# Fitting a minibinder to a NUDIX domain-containing protein

The binder covers a surface of this NUDIX domain-containing protein where strands display aliphatic and aromatic side chains. Around them lie loops and part of a helix, which offer prolines, polar side chains and exposed backbone.

Target sequence: MPTPPLLGAGVIVPSTDGRHVLIGRRTTPGEPPTWSLPGGKVDQPGESFEQAAARELAEETGLQLPAAEMRVLAMLLDHATGRARLTAAVLAPPSDAPARNLEPHNCAGWERVPVGALPTPMFLPSGLVLASWLPSAPFPLDGAFRYPVG

Starting binder, 68 residues: MKNIEGLKLSKFDLKKLKEMLEFLKKDVKDGDFIVVGDSEEAYEIAKENTKEDIELLEQLIEKAEKNQ

Folding the sequences together gives this model.
């Protein structure tokens, strides 16, 4: 049987002035560290991409941003891991609220980073999501496919 | 490795995935694959990836519709 795709959401949380975005440093044991957006798998029964984005954001950071205010910008498909990975690029409402580090075994913390100075190395799906929001983002689409939504 | 068995997607999410599927099918029909590189091997990789994407999207949509 074919391996099912990985299905996830990456969440863009801009600052209220639009000059910063919430980024975390992922420190998963056994893997090189990367920077990433909040997010995760769509894995709850009946959950939309917007609902998964809101749930994962709350679980990882404590930020309570309503799913009804989330907007899917694009669907992104890549094969970087050797299997298809489908990621929703989800734009959250802007927020300056403090982010907590609620999953410290996987993350060194959350930072608001200037949109003109995005850190590297970036987890590939997070980079693709950021490129959907910021045309100037320095993350190439090498072998990835992007579908604008809406 | 996570199984999507039992995953229910909203009607709006299914619409988004169906639109993506139709765009990929048009690319295959028109030969407009996204190709990284200029070799025959690069073209064949892009072609196979696009066909695989179509198959996986079709399976995802079918499973999600059965779970509605």
């Amino acid at each position: 049987m074919p391996t099912p795709p990985l299905l996830g959401a990456g969440v863009i949380v801009p600052s209220t002035d639009g000059r910063h975005v919430l980024i975390g440093r992922r420190t998963t044991p056994g893997e090189p560290p990367t920077w990433s957006l909040p997010g995760g798998k769509v894995d709850q029964p009946g959950e939309s991409f917007e609902q998964a984005a809101a749930r994962e954001l709350a679980e990882e950071t404590g930020l309570q941003l309503p799913a009804a205010e989330m907007r899917v910008l694009a669907m992104l498909l890549d094969h970087a891991t050797g299997r298809a990975r489908l990621t929703a690029a989800v734009l959250a409402p802007p927020s300056d609220a403090p982010a907590r580090n609620l999953e410290p075994h996987n993350c060194a913390g959350w930072e608001r980073v200037p949109v003109g100075a995005l850190p590297t190395p970036m987890f590939l799906p997070s980079g693709l999501v950021l490129a959907s929001w910021l045309p100037s983002a320095p993350f190439p689409l090498d072998g990835a496919f992007r579908y604008p939504v809406g | 490795m996570k199984n999507i068995e039992g995953l229910k997607l909203s009607k709006f999410d299914l619409k988004k995935l169906k639109e993506m599927l139709e765009f990929l099918k048009k690319d295959v029909k028109d030969g407009d694959f996204i190709v990284v590189g200029d070799s025959e091997e690069a073209y064949e990789i892009a072609k196979e990836n696009t066909k695989e994407d179509i198959e996986l999207l079709e399976q995802l949509i079918e499973k999600a519709e059965k779970n509605q």

None of these binders has been made or assayed, so every structure and every effect on binding is a prediction.

Each trial makes one or more replacements in the working design, meaning the best binder so far, and is compared with it. Replacements are always in the binder, and they are carried forward only where the answer says so.

## The two binder helices

Q: Trial 1 makes L60S in helix 2. The starting binder cannot be placed reliably on the target, so the contacts of L60 are unknown. What does a small polar side chain do here?

A: The replacement is predicted to be harmless but no help, and the working design stays as it is. The placement remains uncertain, leaving no contacts to interpret.

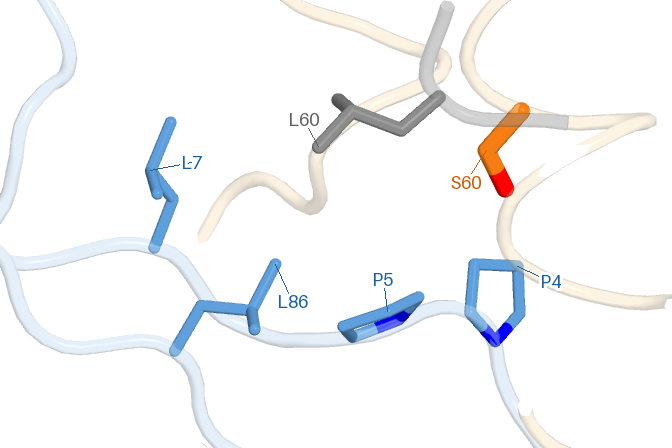
L60S near target P4, P5, L7 and L86, with the old side chain in gray, the new one in orange and target residues in blue. Each close-up shows one of several predicted models, with close polar atoms joined by dashes; the description keeps to bonds found in a majority of the models.

Q: Trial 2 makes F23I in helix 1, where the old contacts are likewise unknown. How does a branched aliphatic side chain compare with a ring?

A: It is predicted to improve binding, and F23I enters the working design. The binder now has a well-defined position, with I23 against target F145 and Y147. Isoleucine may fit beside these rings more easily than the bulkier phenylalanine.

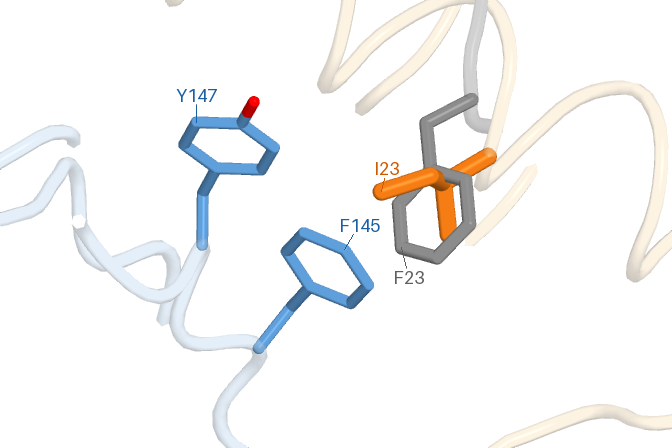
F23I with target F145 and Y147.

Q: Trial 3 makes K2N/N49M/D53Q. Loop residue K2 grazes target D43. In helix 2, N49 rests against target H79, while D53 hydrogen-bonds to that histidine and touches target L77. What happens?

A: Computed binding goes down sharply, and the binder can no longer be placed reliably. Disturbing the polar fit around target H79 is a plausible cause, though no single replacement can be blamed.

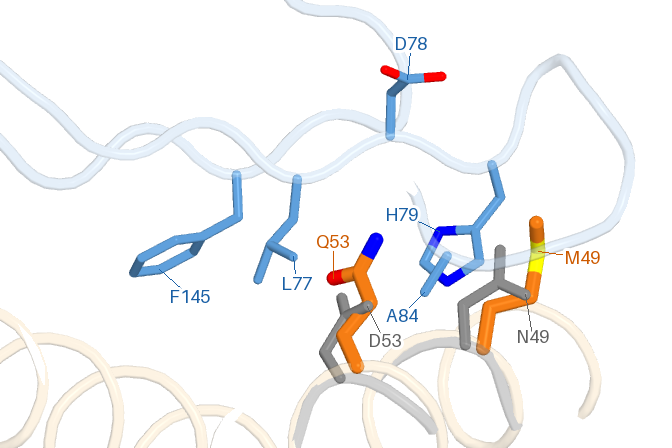
D53Q and N49M laid onto the earlier design's pose, with target L77, D78, H79, A84 and F145.

Q: Trial 4 makes I4V/F12L/N49Y. Loop residue I4 touches target P5, F12 in helix 1 brushes target V72, and N49 lies against target H79. How does this set fare?

A: It is predicted to impair binding. The complex becomes uncertain. Tyrosine may be too bulky beside target H79, but the two smaller hydrophobic side chains could also contribute.

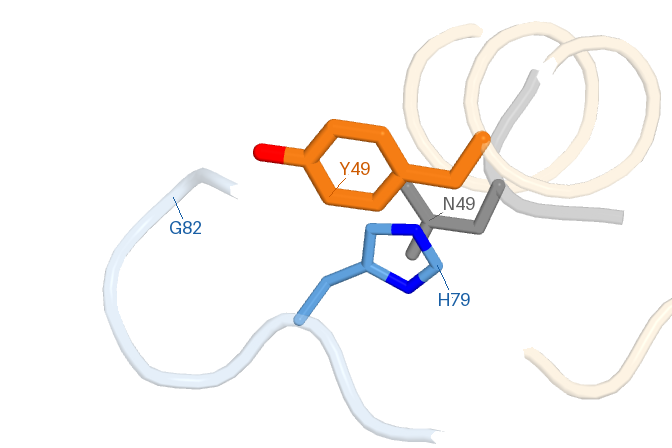
N49Y with target H79 and G82.

## The target's strands and their rim

Q: Trial 5 makes D13Y in helix 1. D13 touches target M75 and sits close to target E50, which shares its negative charge. What does tyrosine change?

A: Computed binding goes up substantially, and D13Y joins the working design. Y13 hydrogen-bonds to target E50 and lies against target E50, V72, M75 and V149. The likely benefit is that a hydrogen bond replaces charge repulsion while the ring covers nonpolar surface.

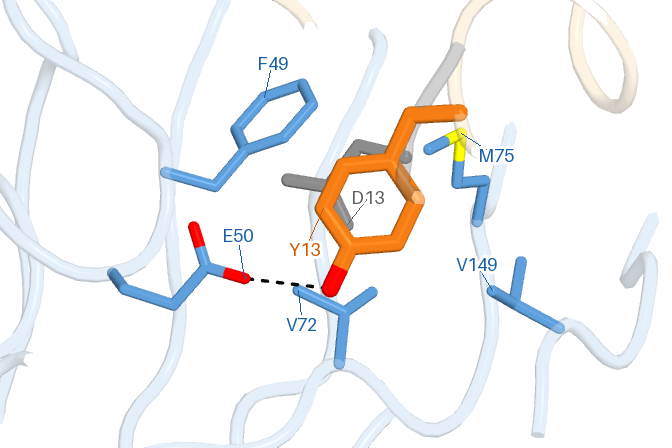
D13Y with target F49, E50, V72, M75 and V149.

Q: Trial 6 makes Y13L/I23V/E52N. Y13 has the contacts just described, and I23 meets target F145 and Y147. E52 in helix 2 touches target H79 and hydrogen-bonds to the backbone of target A84. What follows when all three shrink?

A: The combination is predicted to be very harmful. No dependable placement emerges. The shorter side chains may fail to reach their partners, and leucine cannot hydrogen-bond to target E50, but these effects cannot be separated.

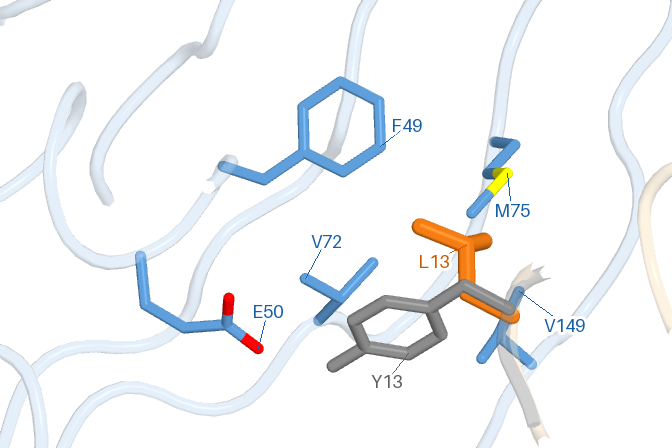
Y13L laid onto the earlier design's pose, with target F49, E50, V72, M75 and V149.

Q: Trial 7 makes I23Q, at the helix 1 position beside target F145 and Y147. How does an amide do there?

A: Computed binding goes down. Q23 still touches target F145 but loses target Y147, and binder E52 loses its hydrogen bond to the backbone of target A84. Together with trial 2, this suggests a preference for a compact, nonpolar side chain.

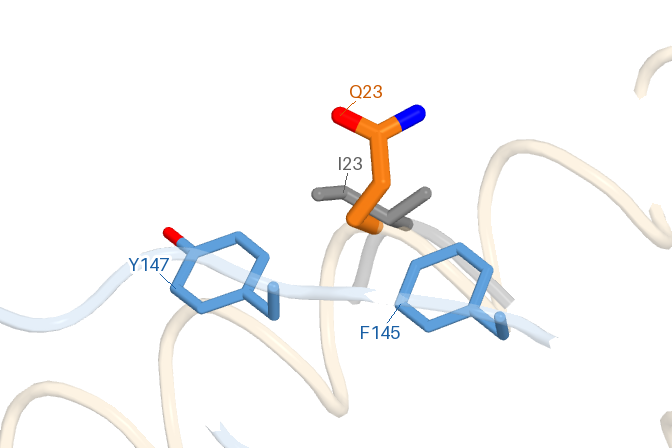
I23Q with target F145 and Y147.

Q: Trial 8 makes L57Y in helix 2, where leucine only just reaches target L77. What does a larger side chain do?

A: It is predicted to impair binding severely. The binder's position becomes unclear. So light a contact hardly explains the loss, but tyrosine might crowd the interface or disturb the binder's own packing.

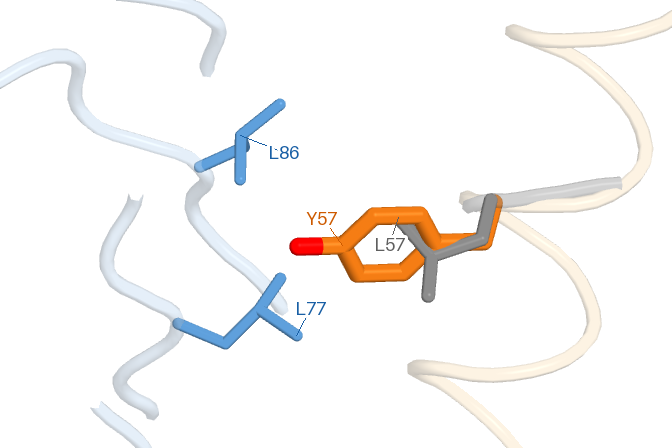
L57Y laid onto the earlier design's pose, with target L77 and L86.

Q: Trial 9 makes Y13F/L17S/N49T. Y13 hydrogen-bonds to target E50, and both it and its helix 1 neighbor L17 touch target M75. N49 hydrogen-bonds to target H79 through side chain and backbone. What is the effect?

A: Computed binding goes down steeply, with no reliable model of the complex. Losing the tyrosine hydroxyl, the leucine's nonpolar bulk or the asparagine amide could each matter.

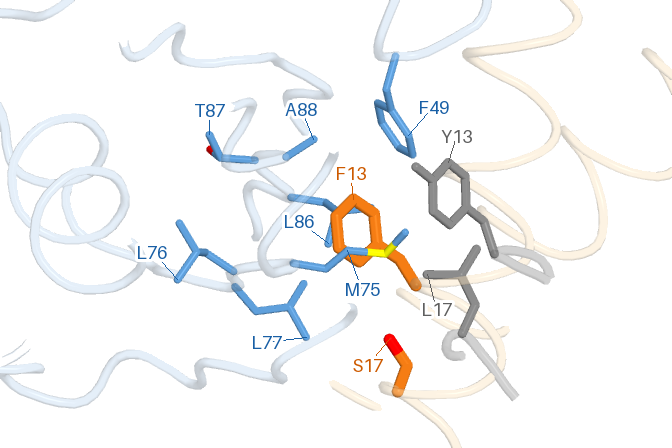
Y13F and L17S laid onto the earlier design's pose, with target residues including F49, M75, L77 and L86.

Q: Trial 10 makes L17Y alone. How does tyrosine compare with the leucine lying against target M75?

A: This replacement is predicted to be very harmful. The binder has no settled position on the target. The space beside the methionine probably accommodates leucine better than a long, rigid ring with a polar tip.

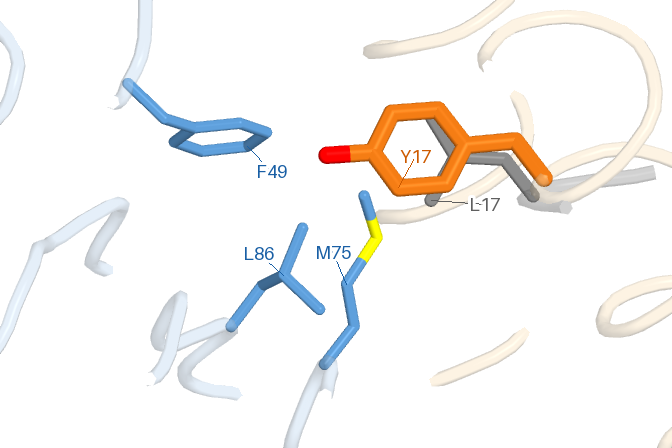
L17Y laid onto the earlier design's pose, with target F49, M75 and L86.

## The binder's loops and nearby helix positions

Q: Trial 11 makes I4Y/I34N/V35P, all in loops. I4 now touches target L7, I34 rests against target G143 and F145, and V35 has no consistent target contact. How does the variant compare?

A: It is predicted to be helpful, and all three replacements enter the working design. Y4 lies against target P5. N34 hydrogen-bonds to the backbone of target L141 and A144, touches target D142 and pairs backbone to backbone with target G143. P35 skims target D142 and G143.

Elsewhere, binder L7 and K8 gain contact with target S48, and binder L60 with target P5. Binder L9 leaves target F49, and E52 loses its bond to target A84. An amide plausibly suits the exposed backbone, and proline may stiffen the binder's loop, but no replacement is tested alone.

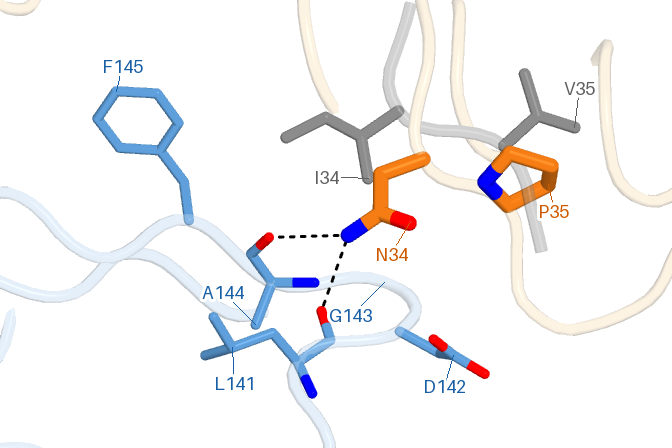
I34N and V35P with target L141, D142, G143, A144 and F145.

Q: Trial 12 makes K8L/E19Q/Q59I. Loop residue K8 pairs its backbone with that of target E47 and touches target S48. E19 in helix 1 lies against target Y147 and hydrogen-bonds to it, while Q59 in helix 2 meets target P5. What results?

A: The set is predicted to impair binding greatly. L8 keeps the old contacts and adds target G46, Q19 retains only the hydrogen bond, and I59 has no lasting target contact. Among other gains and losses, binder L7 leaves target S48 and F49, and N34 loses its bond to target L141. The edges of the interface may loosen, though the responsible replacement is unclear.

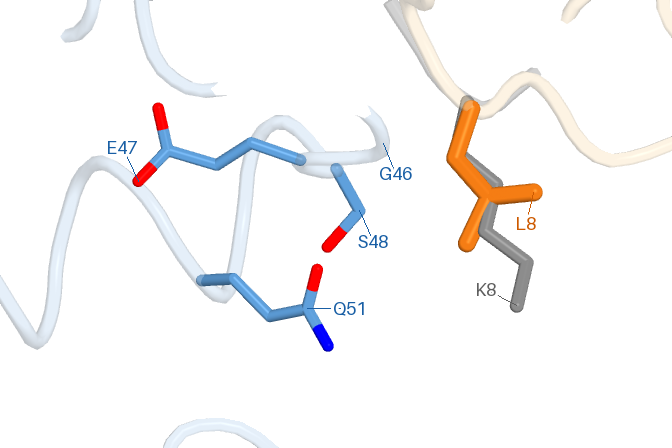
K8L with target G46, E47, S48 and Q51.

Q: Trial 13 makes M20Y/V36H/N49Q. M20 in helix 1 nestles among target M75, L77, F145 and Y147. Loop residue V36 touches target D142, and N49 hydrogen-bonds to target H79. What do three larger side chains do?

A: Computed binding goes down markedly, and the binder shifts. Y20 loses target M75, and Q49 lacks the side-chain bond to target H79. H36 gains a hydrogen bond to target D142, but N34 loses contacts with target L141 and D142, and E19 no longer rests against target Y147. The added bulk may displace the binder.

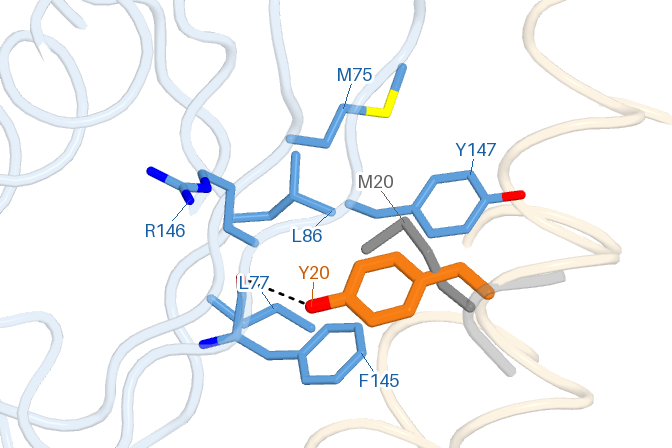
M20Y with target M75, L77, L86, F145, R146 and Y147.

Q: Trial 14 makes G6E. The backbone of this loop glycine hydrogen-bonds to the backbone of target G46 and E47. What comes of adding a side chain?

A: It is predicted to be very harmful. E6 makes no stable target contact, the binder moves, and binder L7 and K8 lose their packing in the target S48–F49 region. Glycine probably permits a backbone shape that glutamate disfavors, and nearby target acids may also repel the new charge.

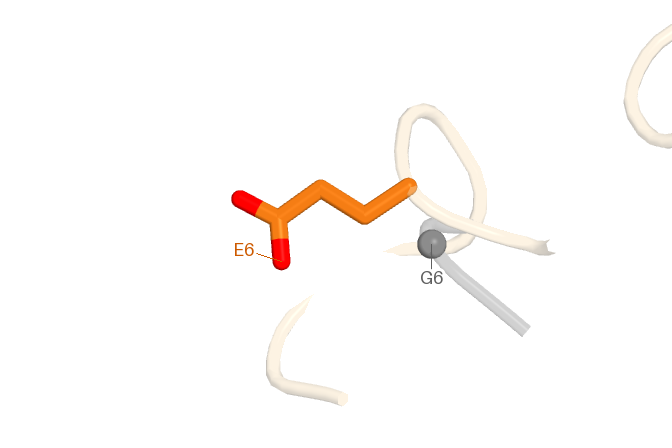
G6E with the old binder laid onto the new pose and no target residue near enough to be drawn.

## The hydrophobic center

Q: Trial 15 makes M20F. How does phenylalanine fare in methionine's place among target M75, L77, F145 and Y147?

A: It is predicted to impair binding. F20 reaches the same partners, but other contacts rearrange: binder I23 loses target F145, N34 trades target D142 for F145, and L9 and L57 gain target F49 and L86, respectively. Flexible methionine may fill this site with less disturbance than a ring.

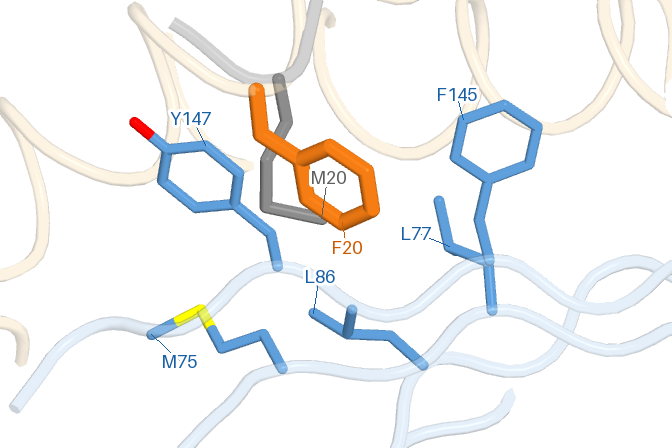
M20F with target M75, L77, L86, F145 and Y147.

Q: Trial 16 makes L24F in helix 1, where leucine touches target F145. What does a ring do here?

A: Computed binding goes down. F24 reaches target L77 as well as F145, and binder E52 gains hydrogen bonds to target H79 and A84. However, binder L7 and K8 lose their packing around target S48 and F49, so the local gains may cost the fit at another edge.

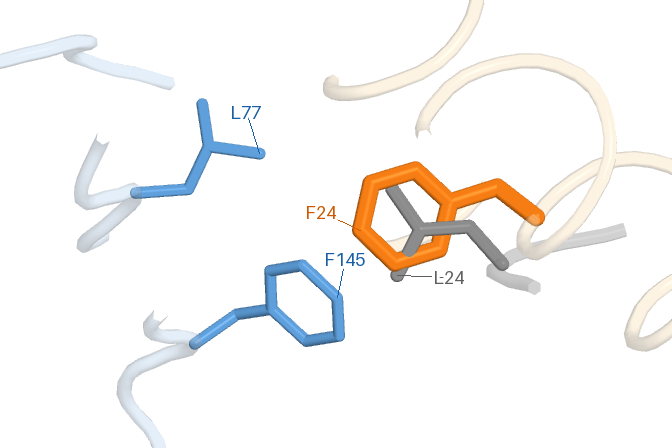
L24F with target L77 and F145.

## Helix 2 beside target L77 and H79

Q: Trial 17 makes F12M/N49S/L57M. F12 now lies against target V149, N49 hydrogen-bonds to target H79, and L57 grazes target L77. What is the combined effect?

A: The set is predicted to impair binding severely. The complex is too uncertain to show contacts. Serine may be too short to reproduce asparagine's bonding, but either methionine could also be responsible.

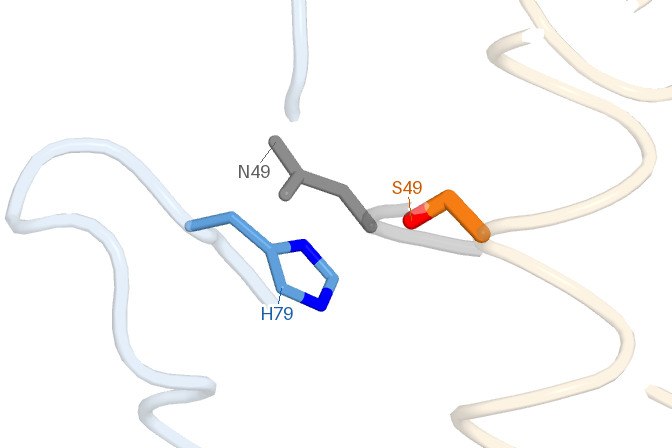
N49S with target H79.

Q: Trial 18 makes N49Q alone. N49 touches target H79 and hydrogen-bonds to it through backbone and side chain. What happens when the amide sits one carbon farther out?

A: The replacement is predicted to be harmful. Q49 keeps the packing and the backbone bond but loses the side-chain bond. Binder E52 gains a bond to target H79, while binder L7 leaves target S48. Asparagine's length seems to position the amide better.

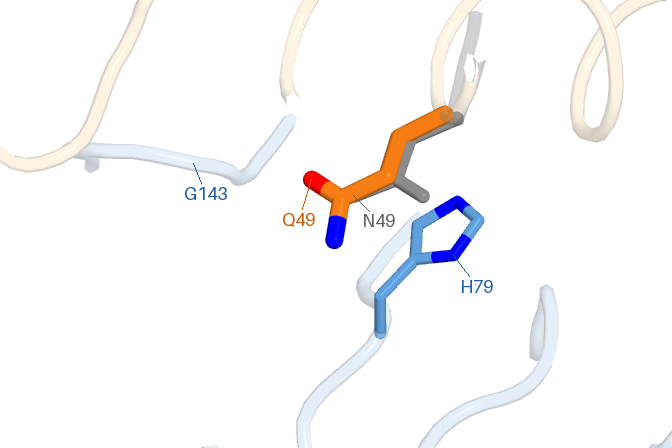
N49Q with target H79 and G143.

Q: Trial 19 makes L57M alone. How does an unbranched side chain compare with the leucine that brushes target L77?

A: Computed binding goes down sharply. M57 makes fuller contact with target L77, and binder L9 and L60 gain target F49 and L86, respectively, but binder L7 and K8 lose their packing around target S48 and F49. Since tyrosine also fares badly, leucine's shape may help hold the binder in register, although the contacts do not establish this.

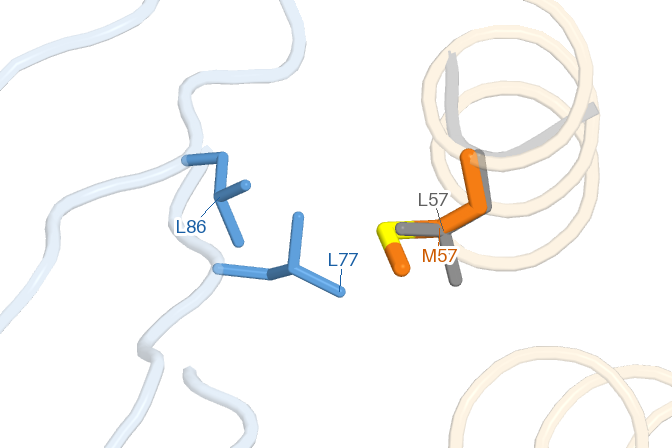
L57M with target L77 and L86.

## The whole interface

The best design carries I4Y/D13Y/F23I/I34N/V35P and is predicted to bind far better than the starting binder.

Final sequence: MKNYEGLKLSKFYLKKLKEMLEILKKDVKDGDFNPVGDSEEAYEIAKENTKEDIELLEQLIEKAEKNQ

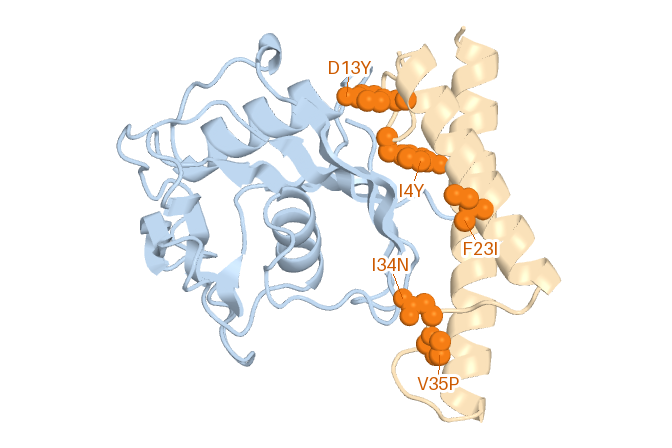
The final complex, with the target in pale blue, the binder in pale orange and side chains that differ from the start as orange spheres.

The predictions favor moderately sized nonpolar side chains over target M75, L77, F145 and Y147: leucine at binder positions 17 and 24, methionine at 20 and isoleucine at 23. They also favor leucine at 57, despite its slight contact.

Around this center, they favor well-matched polar groups. Binder Y13 combines packing with a hydrogen bond to target E50, and binder N49 and D53 engage target H79. In the loops, binder G6 and K8 pair with the backbone at target G46–E47, and binder N34 bonds to the backbone along target L141–A144. The evidence for K8, N34 and D53 rests only on modelled contacts and combined replacements.

The predictions argue against an acid facing target E50, aromatic rings at binder positions 17, 20, 23, 24 and 57, glutamine at 23 or 49, methionine at 57 and glutamate at 6. They favor preserving the fit across the whole surface over adding contact at any one spot.